Biochemist: The target is an aldehyde dehydrogenase domain-containing protein from Hypocreomycetidae, with this sequence: MASSSLFAQLTAPNGVTYKQPLGLFINNEFVAAQSGQTIEAINPFDESVIARVHAAGVEDVDIAVQAARDAVEGPWGDVTSTERGRLLSRLADLVEAHAETLATIESWDGGKPFHIALQEDMQEVISVFRYYAGYADKLHGQVIETEKD

The starting minibinder is: GKERVFKFSSGTVVKLFESGNRLVIPVFGNEDNPSYAMDIDLEKLSDEELLEPLIALVFVLASMRS

Structural biologist: Every structure here, and every rise, fall or lack of change in affinity, is computed rather than measured.

Biochemist: What does A37V do? In the binder's fourth strand, A37 touches the target's V61 and forms a backbone hydrogen bond with its F25.

Structural biologist: Predicted affinity increases, and this becomes the baseline. Valine keeps both interactions and also reaches the target's L24, I26 and D60. Its branched side chain suits a strand and probably fills space that alanine leaves empty.

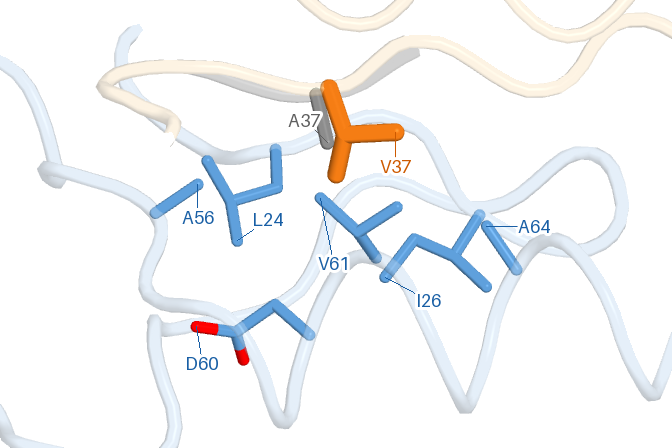
A37V near target L24, I26 and V61, with the old side chain gray, the new one orange and target residues blue. The close-ups each come from a single predicted structure, whose polar contacts are dashed; the discussion ignores those that don't recur across predictions.

Biochemist: How about R22A+I55P+V58E? Strand residue R22 hydrogen-bonds to the target's N27; in the helix, I55 contacts target P21 and I105, and V58 meets L102 and E106.

Structural biologist: Predicted affinity decreases sharply, and the binder cannot be placed reliably. Proline may disrupt the helix, and glutamate may be repelled by target E106, but the mutations aren't separated. The baseline stays.

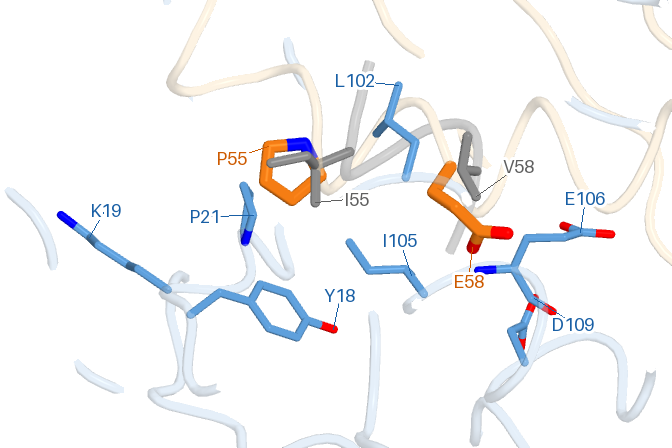
I55P and V58E with target P21, L102, I105 and E106.

Biochemist: And E43L+L50F? The binder's loop residue E43 grazes target L87, while its helical L50 lies against L91 and L94.

Structural biologist: Predicted affinity holds steady, so neither is kept. L43 settles against target L87, and F50 touches the same leucines as before. That greasy patch seems to accept a ring without rewarding it.

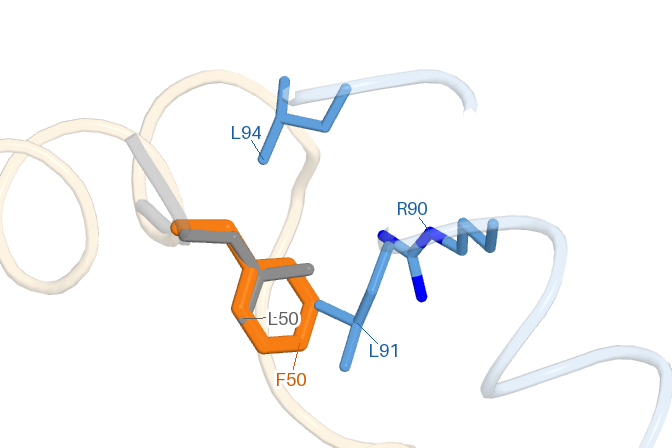
L50F beside target R90, L91 and L94.

Biochemist: What about V24T+S63A? V24, in the third strand, touches target A64. S63, late in the helix, hydrogen-bonds to target D109 through both backbone and side chain.

Structural biologist: There is no real change in predicted affinity, and the baseline stands. Threonine, shaped like valine, still meets target A64. A63 keeps the backbone bond and touches target A41, so the serine hydroxyl looks dispensable.

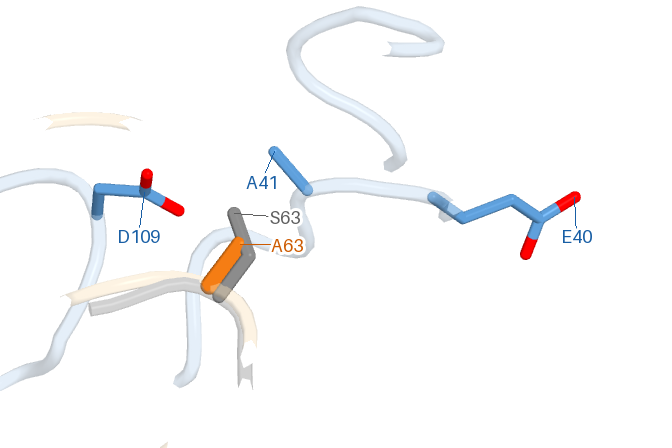
S63A with target E40, A41 and D109.

Biochemist: Near the binder's C-terminus, R65 sits close to the target's similarly charged K112. What does R65K do?

Structural biologist: It leaves predicted affinity where it is and isn't adopted. Lysine finds no lasting partner, suggesting that this position contributes little on balance.

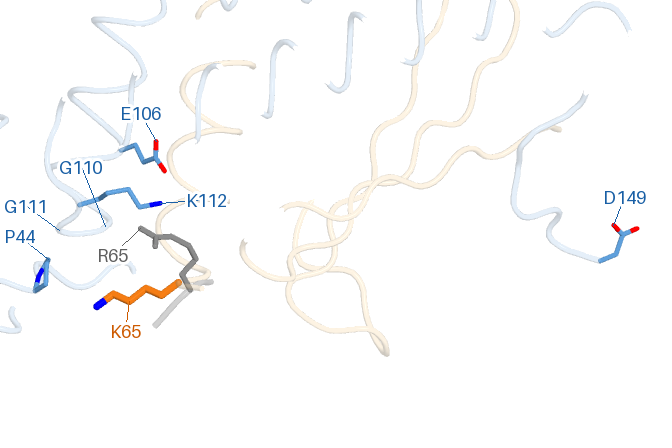
R65K near target E106 and K112.

Biochemist: Suppose it comes as K7M+V58L+R65K. K7, in the first strand, has no stable contact, V58 touches target L102 and E106, and R65 neighbors K112.

Structural biologist: Predicted affinity is essentially unchanged, as is the baseline. M7 and K65 engage nothing consistently. L58 keeps target L102 and trades E106 for V125, apparently exchanging one adequate fit for another.

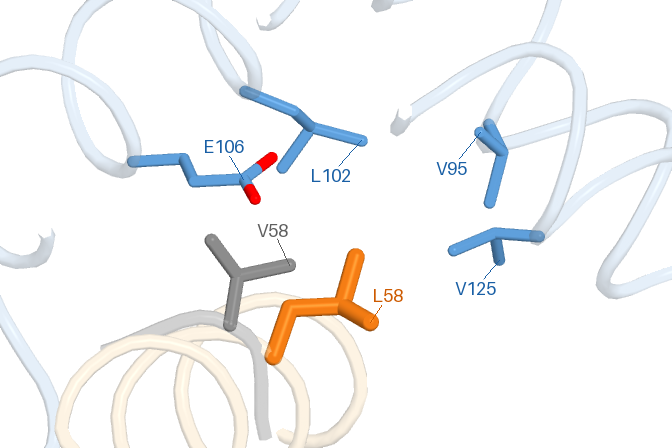
V58L among target V95, L102, E106 and V125.

Biochemist: What happens with E18Q+E43S? E18, in the second strand, forms a salt bridge with target R84, and E43 only brushes L87.

Structural biologist: The pair is neutral for predicted affinity and is set aside. Q18 rests against target R84 and L88, perhaps compensating for the lost salt bridge, while S43 has no regular contact.

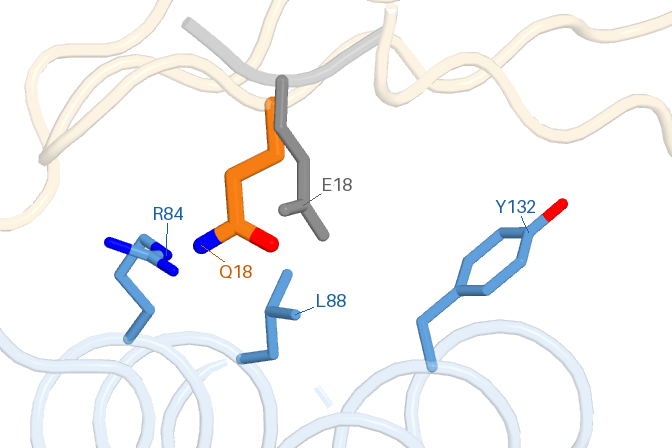
E18Q with target R84, L88 and Y132.

Biochemist: And E18K+R22E+E43D? Besides those same E18 and E43 contacts, this involves R22, which bonds to target N27 and lies against A67 and A68.

Structural biologist: Predicted affinity decreases, so we keep the baseline. K18 has no steady partner, E22 retains only target A68, and D43 still skims L87. Since glutamine at 18 is tolerated, the missing salt bridge is an unlikely sole cause. A positive charge near target R84, or the loss of the binder's R22 contacts, may matter more.

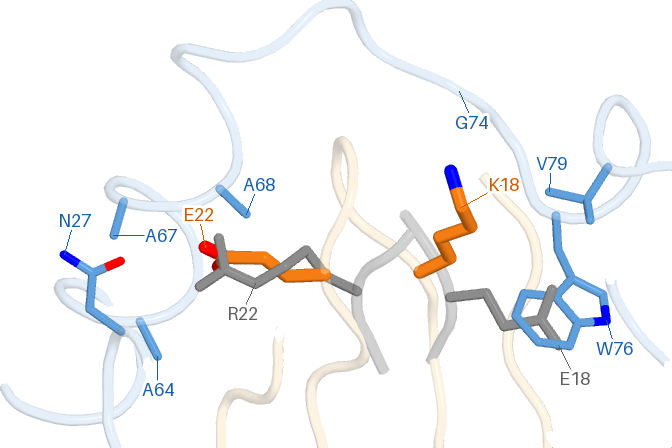
R22E and E18K, with target N27, A67, A68 and W76.

Biochemist: What does S63N make of the serine's hydrogen bonds to target D109?

Structural biologist: Predicted affinity stays level, and the mutation is dropped. Asparagine loses those bonds and leans on target A41, again suggesting that they aren't essential.

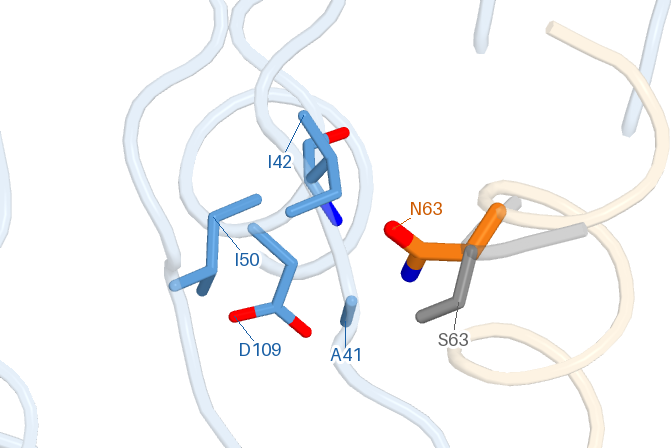
S63N near target A41, I50 and D109.

Biochemist: Consider V37K+D39Y+I55L. V37 nestles among target L24, I26, D60 and V61. Its strand neighbor D39 bonds to the backbone of target F25 and N27 and touches I26 and A64. I55 meets target P21 and I105.

Structural biologist: A large decrease in predicted affinity follows, with no trustworthy binding arrangement, and the baseline remains. Lysine in a largely nonpolar niche or bulky tyrosine could upset the strand pairing, though I can't clear leucine either.

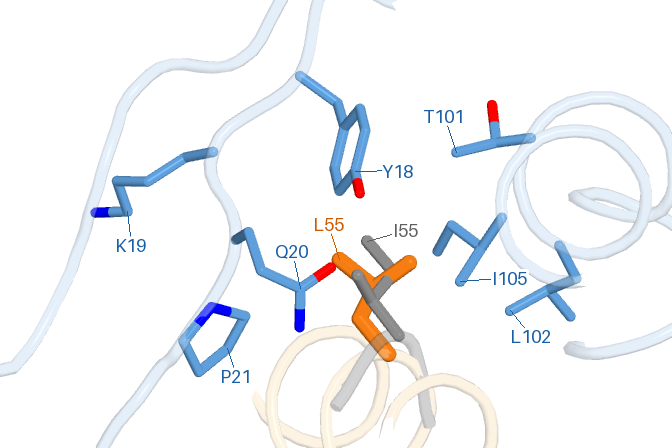
I55L with target P21, L102 and I105.

Biochemist: In the second strand, S19 touches target A68 and hydrogen-bonds to its backbone. How does S19V fare?

Structural biologist: Predicted affinity is about the same, so serine stays. Valine gives up the bond but contacts target A68, R69 and V72, plausibly an even trade.

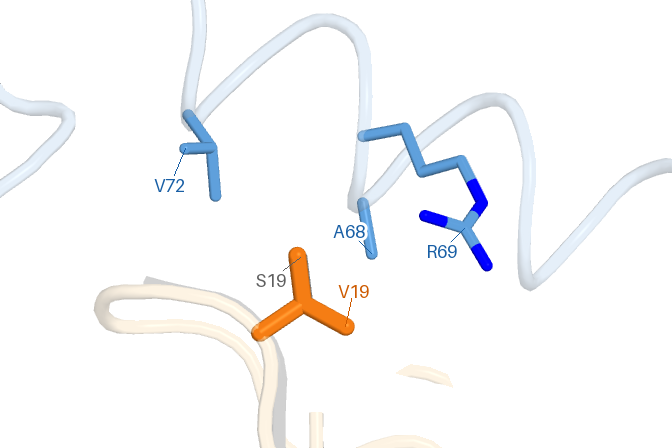
S19V against target A68, R69 and V72.

Biochemist: What about E18S alone, replacing the salt-bridge partner of target R84?

Structural biologist: No appreciable shift in predicted affinity results, and it isn't retained. Serine hardly reaches target R84. The bridge seems optional, although new ones from binder R65 to target E106 and D121 could mask a cost.

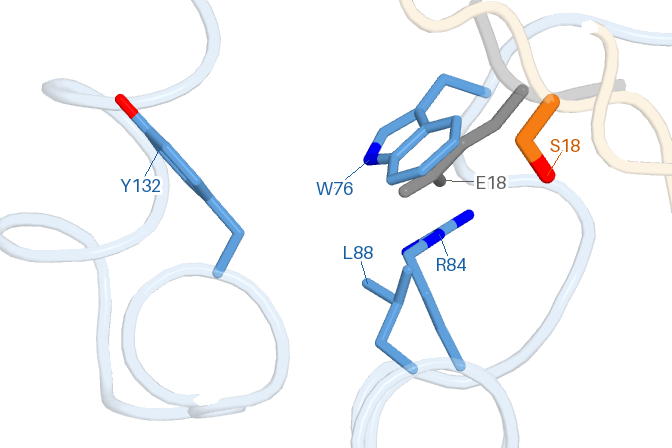
E18S near target R84, L88 and Y132.

Biochemist: And L45T? This loop leucine contacts target F25 and N28, and its backbone bonds to R90.

Structural biologist: Predicted affinity again stays put, along with the baseline. Threonine keeps the backbone bond and hydrogen-bonds to target N28, which may offset the lost nonpolar contact.

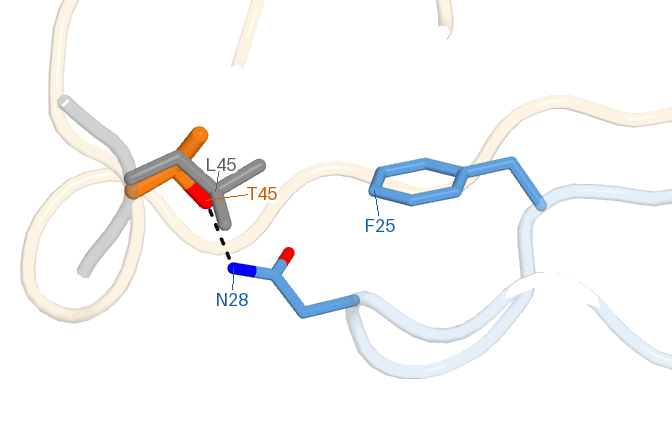
L45T beside target F25 and N28.

Biochemist: How does S19N+L42I compare? S19 bonds to target A68, while L42, in the loop, touches target L87 and bonds through its backbone to R90.

Structural biologist: Predicted affinity is comparable, and neither carries forward. N19 only skirts target A68, R69 and V72. I42 keeps its interactions and adds packing against target R90 and L91, so the two effects may cancel, or both may be small.

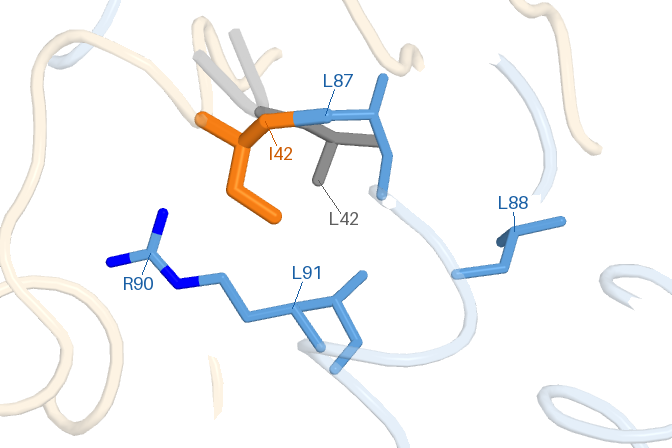
L42I among target L87, L88, R90 and L91.

Biochemist: What of R4Q+L16M+D39E? R4 and L16, in the first two strands, both touch target Y132. D39 bonds to the backbone of target F25 and N27 and contacts I26 and A64.

Structural biologist: Here predicted affinity increases, giving a new baseline. Q4 adds target Y135, flexible M16 adds V128 and F129, and E39 preserves the aspartate's contacts. Binder F6 and F8 also gain contacts along that target helix. Fuller coverage of its aromatic face is a likely explanation, but no single mutation can take the credit.

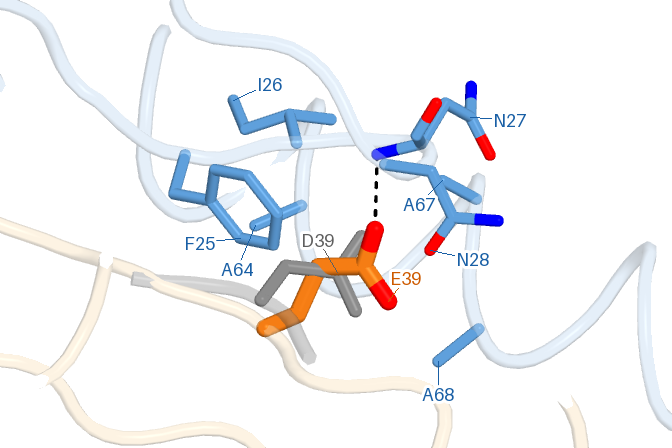
D39E with target F25, I26, N27 and A64.

Biochemist: On that baseline, what does M38Q+S63A do? M38, in the fourth strand, lies on target F25. S63 touches target A41 and bonds to D109.

Structural biologist: Predicted affinity increases, and both join the baseline. Q38 still lies on target F25, while A63 keeps only A41. Nearby, binder V37 gains target A64, and binder D41 bonds to N28. The strand may sit better, and alanine favors helices, but the contacts don't settle the cause. S63A is neutral alongside V24T, so I wouldn't assume it acts alone.

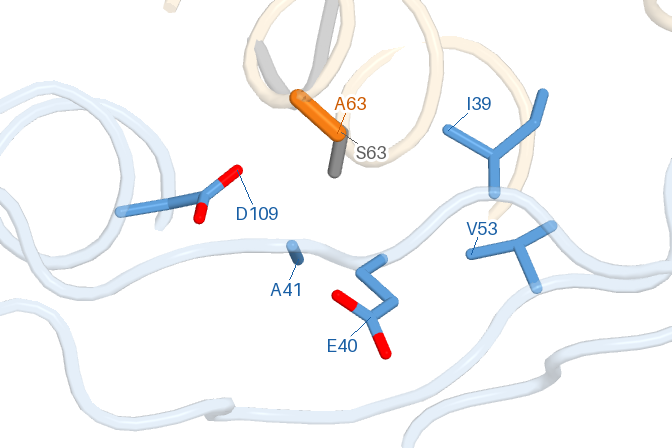
S63A near target A41, V53 and D109.

Biochemist: Early in the binder's helix, P53 sits against target F25 and F30. What follows from P53A?

Structural biologist: Predicted affinity decreases steeply, so proline stays. Alanine loses target F30, the binder shifts, and its distant contacts with Y135, V128 and E124 suffer. The proline ring probably fits between the aromatics and helps set the binder's orientation.

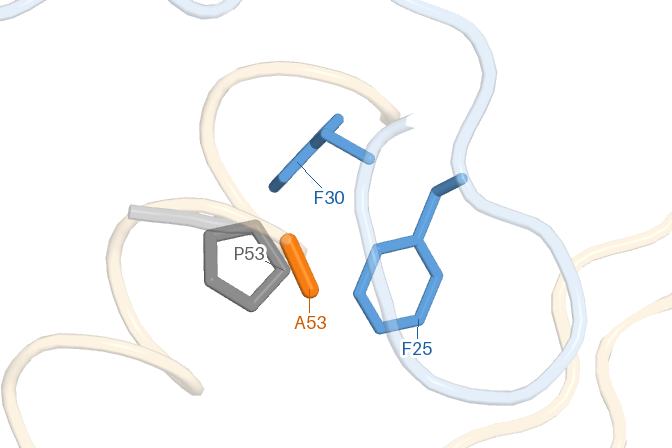
P53A with target F25 and F30.

Biochemist: And K2Y+Y36M+V37I? K2, at the N-terminus, touches target Y135. Y36 bonds to the backbone of target G23 and contacts L24 and V53. V37 pairs with target F25 and touches L24, A56, D60, V61 and A64.

Structural biologist: The decrease in predicted affinity is large, and the baseline holds. Y2 moves to target H140, M36 loses the hydrogen bond and most packing, and I37 keeps only V61 and A64, without the backbone pairing. The fourth strand seems to loosen, though the blame can't be divided.

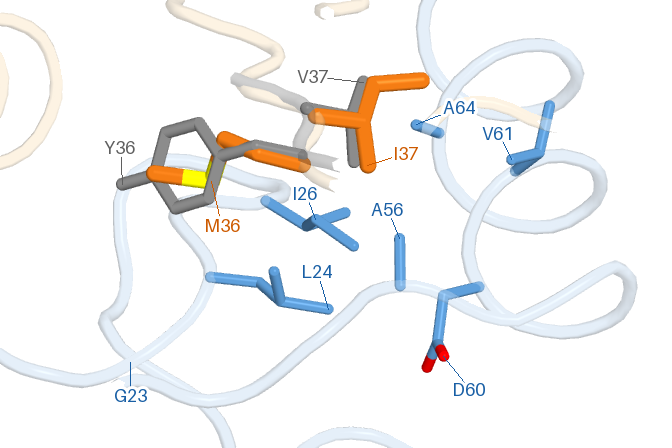
V37I and Y36M with target G23, L24, V61 and A64.

Biochemist: Which design is best overall?

Structural biologist: The one carrying R4Q+L16M+A37V+M38Q+D39E+S63A, whose predicted affinity is far above the start's. Its sequence is: GKEQVFKFSSGTVVKMFESGNRLVIPVFGNEDNPSYVQEIDLEKLSDEELLEPLIALVFVLAAMRS

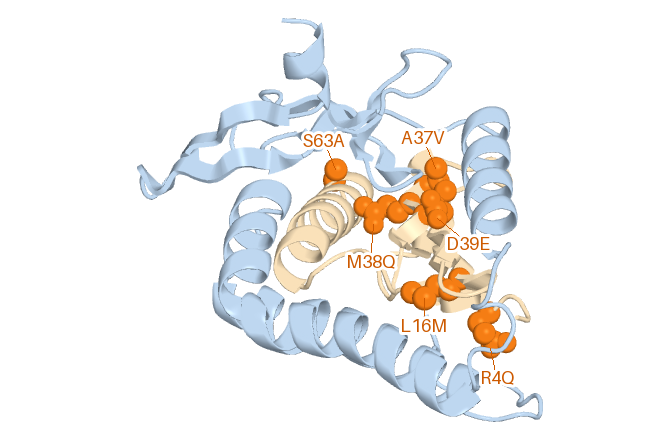
The final complex, with the target pale blue, the binder pale orange and side chains that differ from the start as orange spheres.

Biochemist: So what does this target want from a binder?

Structural biologist: The predictions favor a strand at binder positions 35 to 39 that pairs with the target's backbone at A56 and F25, with tyrosine at 36, a compact valine at 37 and an acidic residue at 39. They favor proline at 53 against target F25 and F30, and nonpolar helix residues at 50, 54, 55 and 58 over target P21, L91, L94 and L102. Binder F59 is also extensively packed, though never varied. Against the target helix bearing V128, Y132 and Y135, the best design offers Q4, F6, F8 and M16.

Binder positions 18, 19, 43, 45, 63 and 65 appear more forgiving. The clearest thing to avoid is replacing P53 with alanine. On evidence from combined mutations only, the predictions also discourage charges at 37 or 58, proline at 55, a bulky ring at 39, charge reversals at 18 and 22, and disturbing Y36 and V37 together.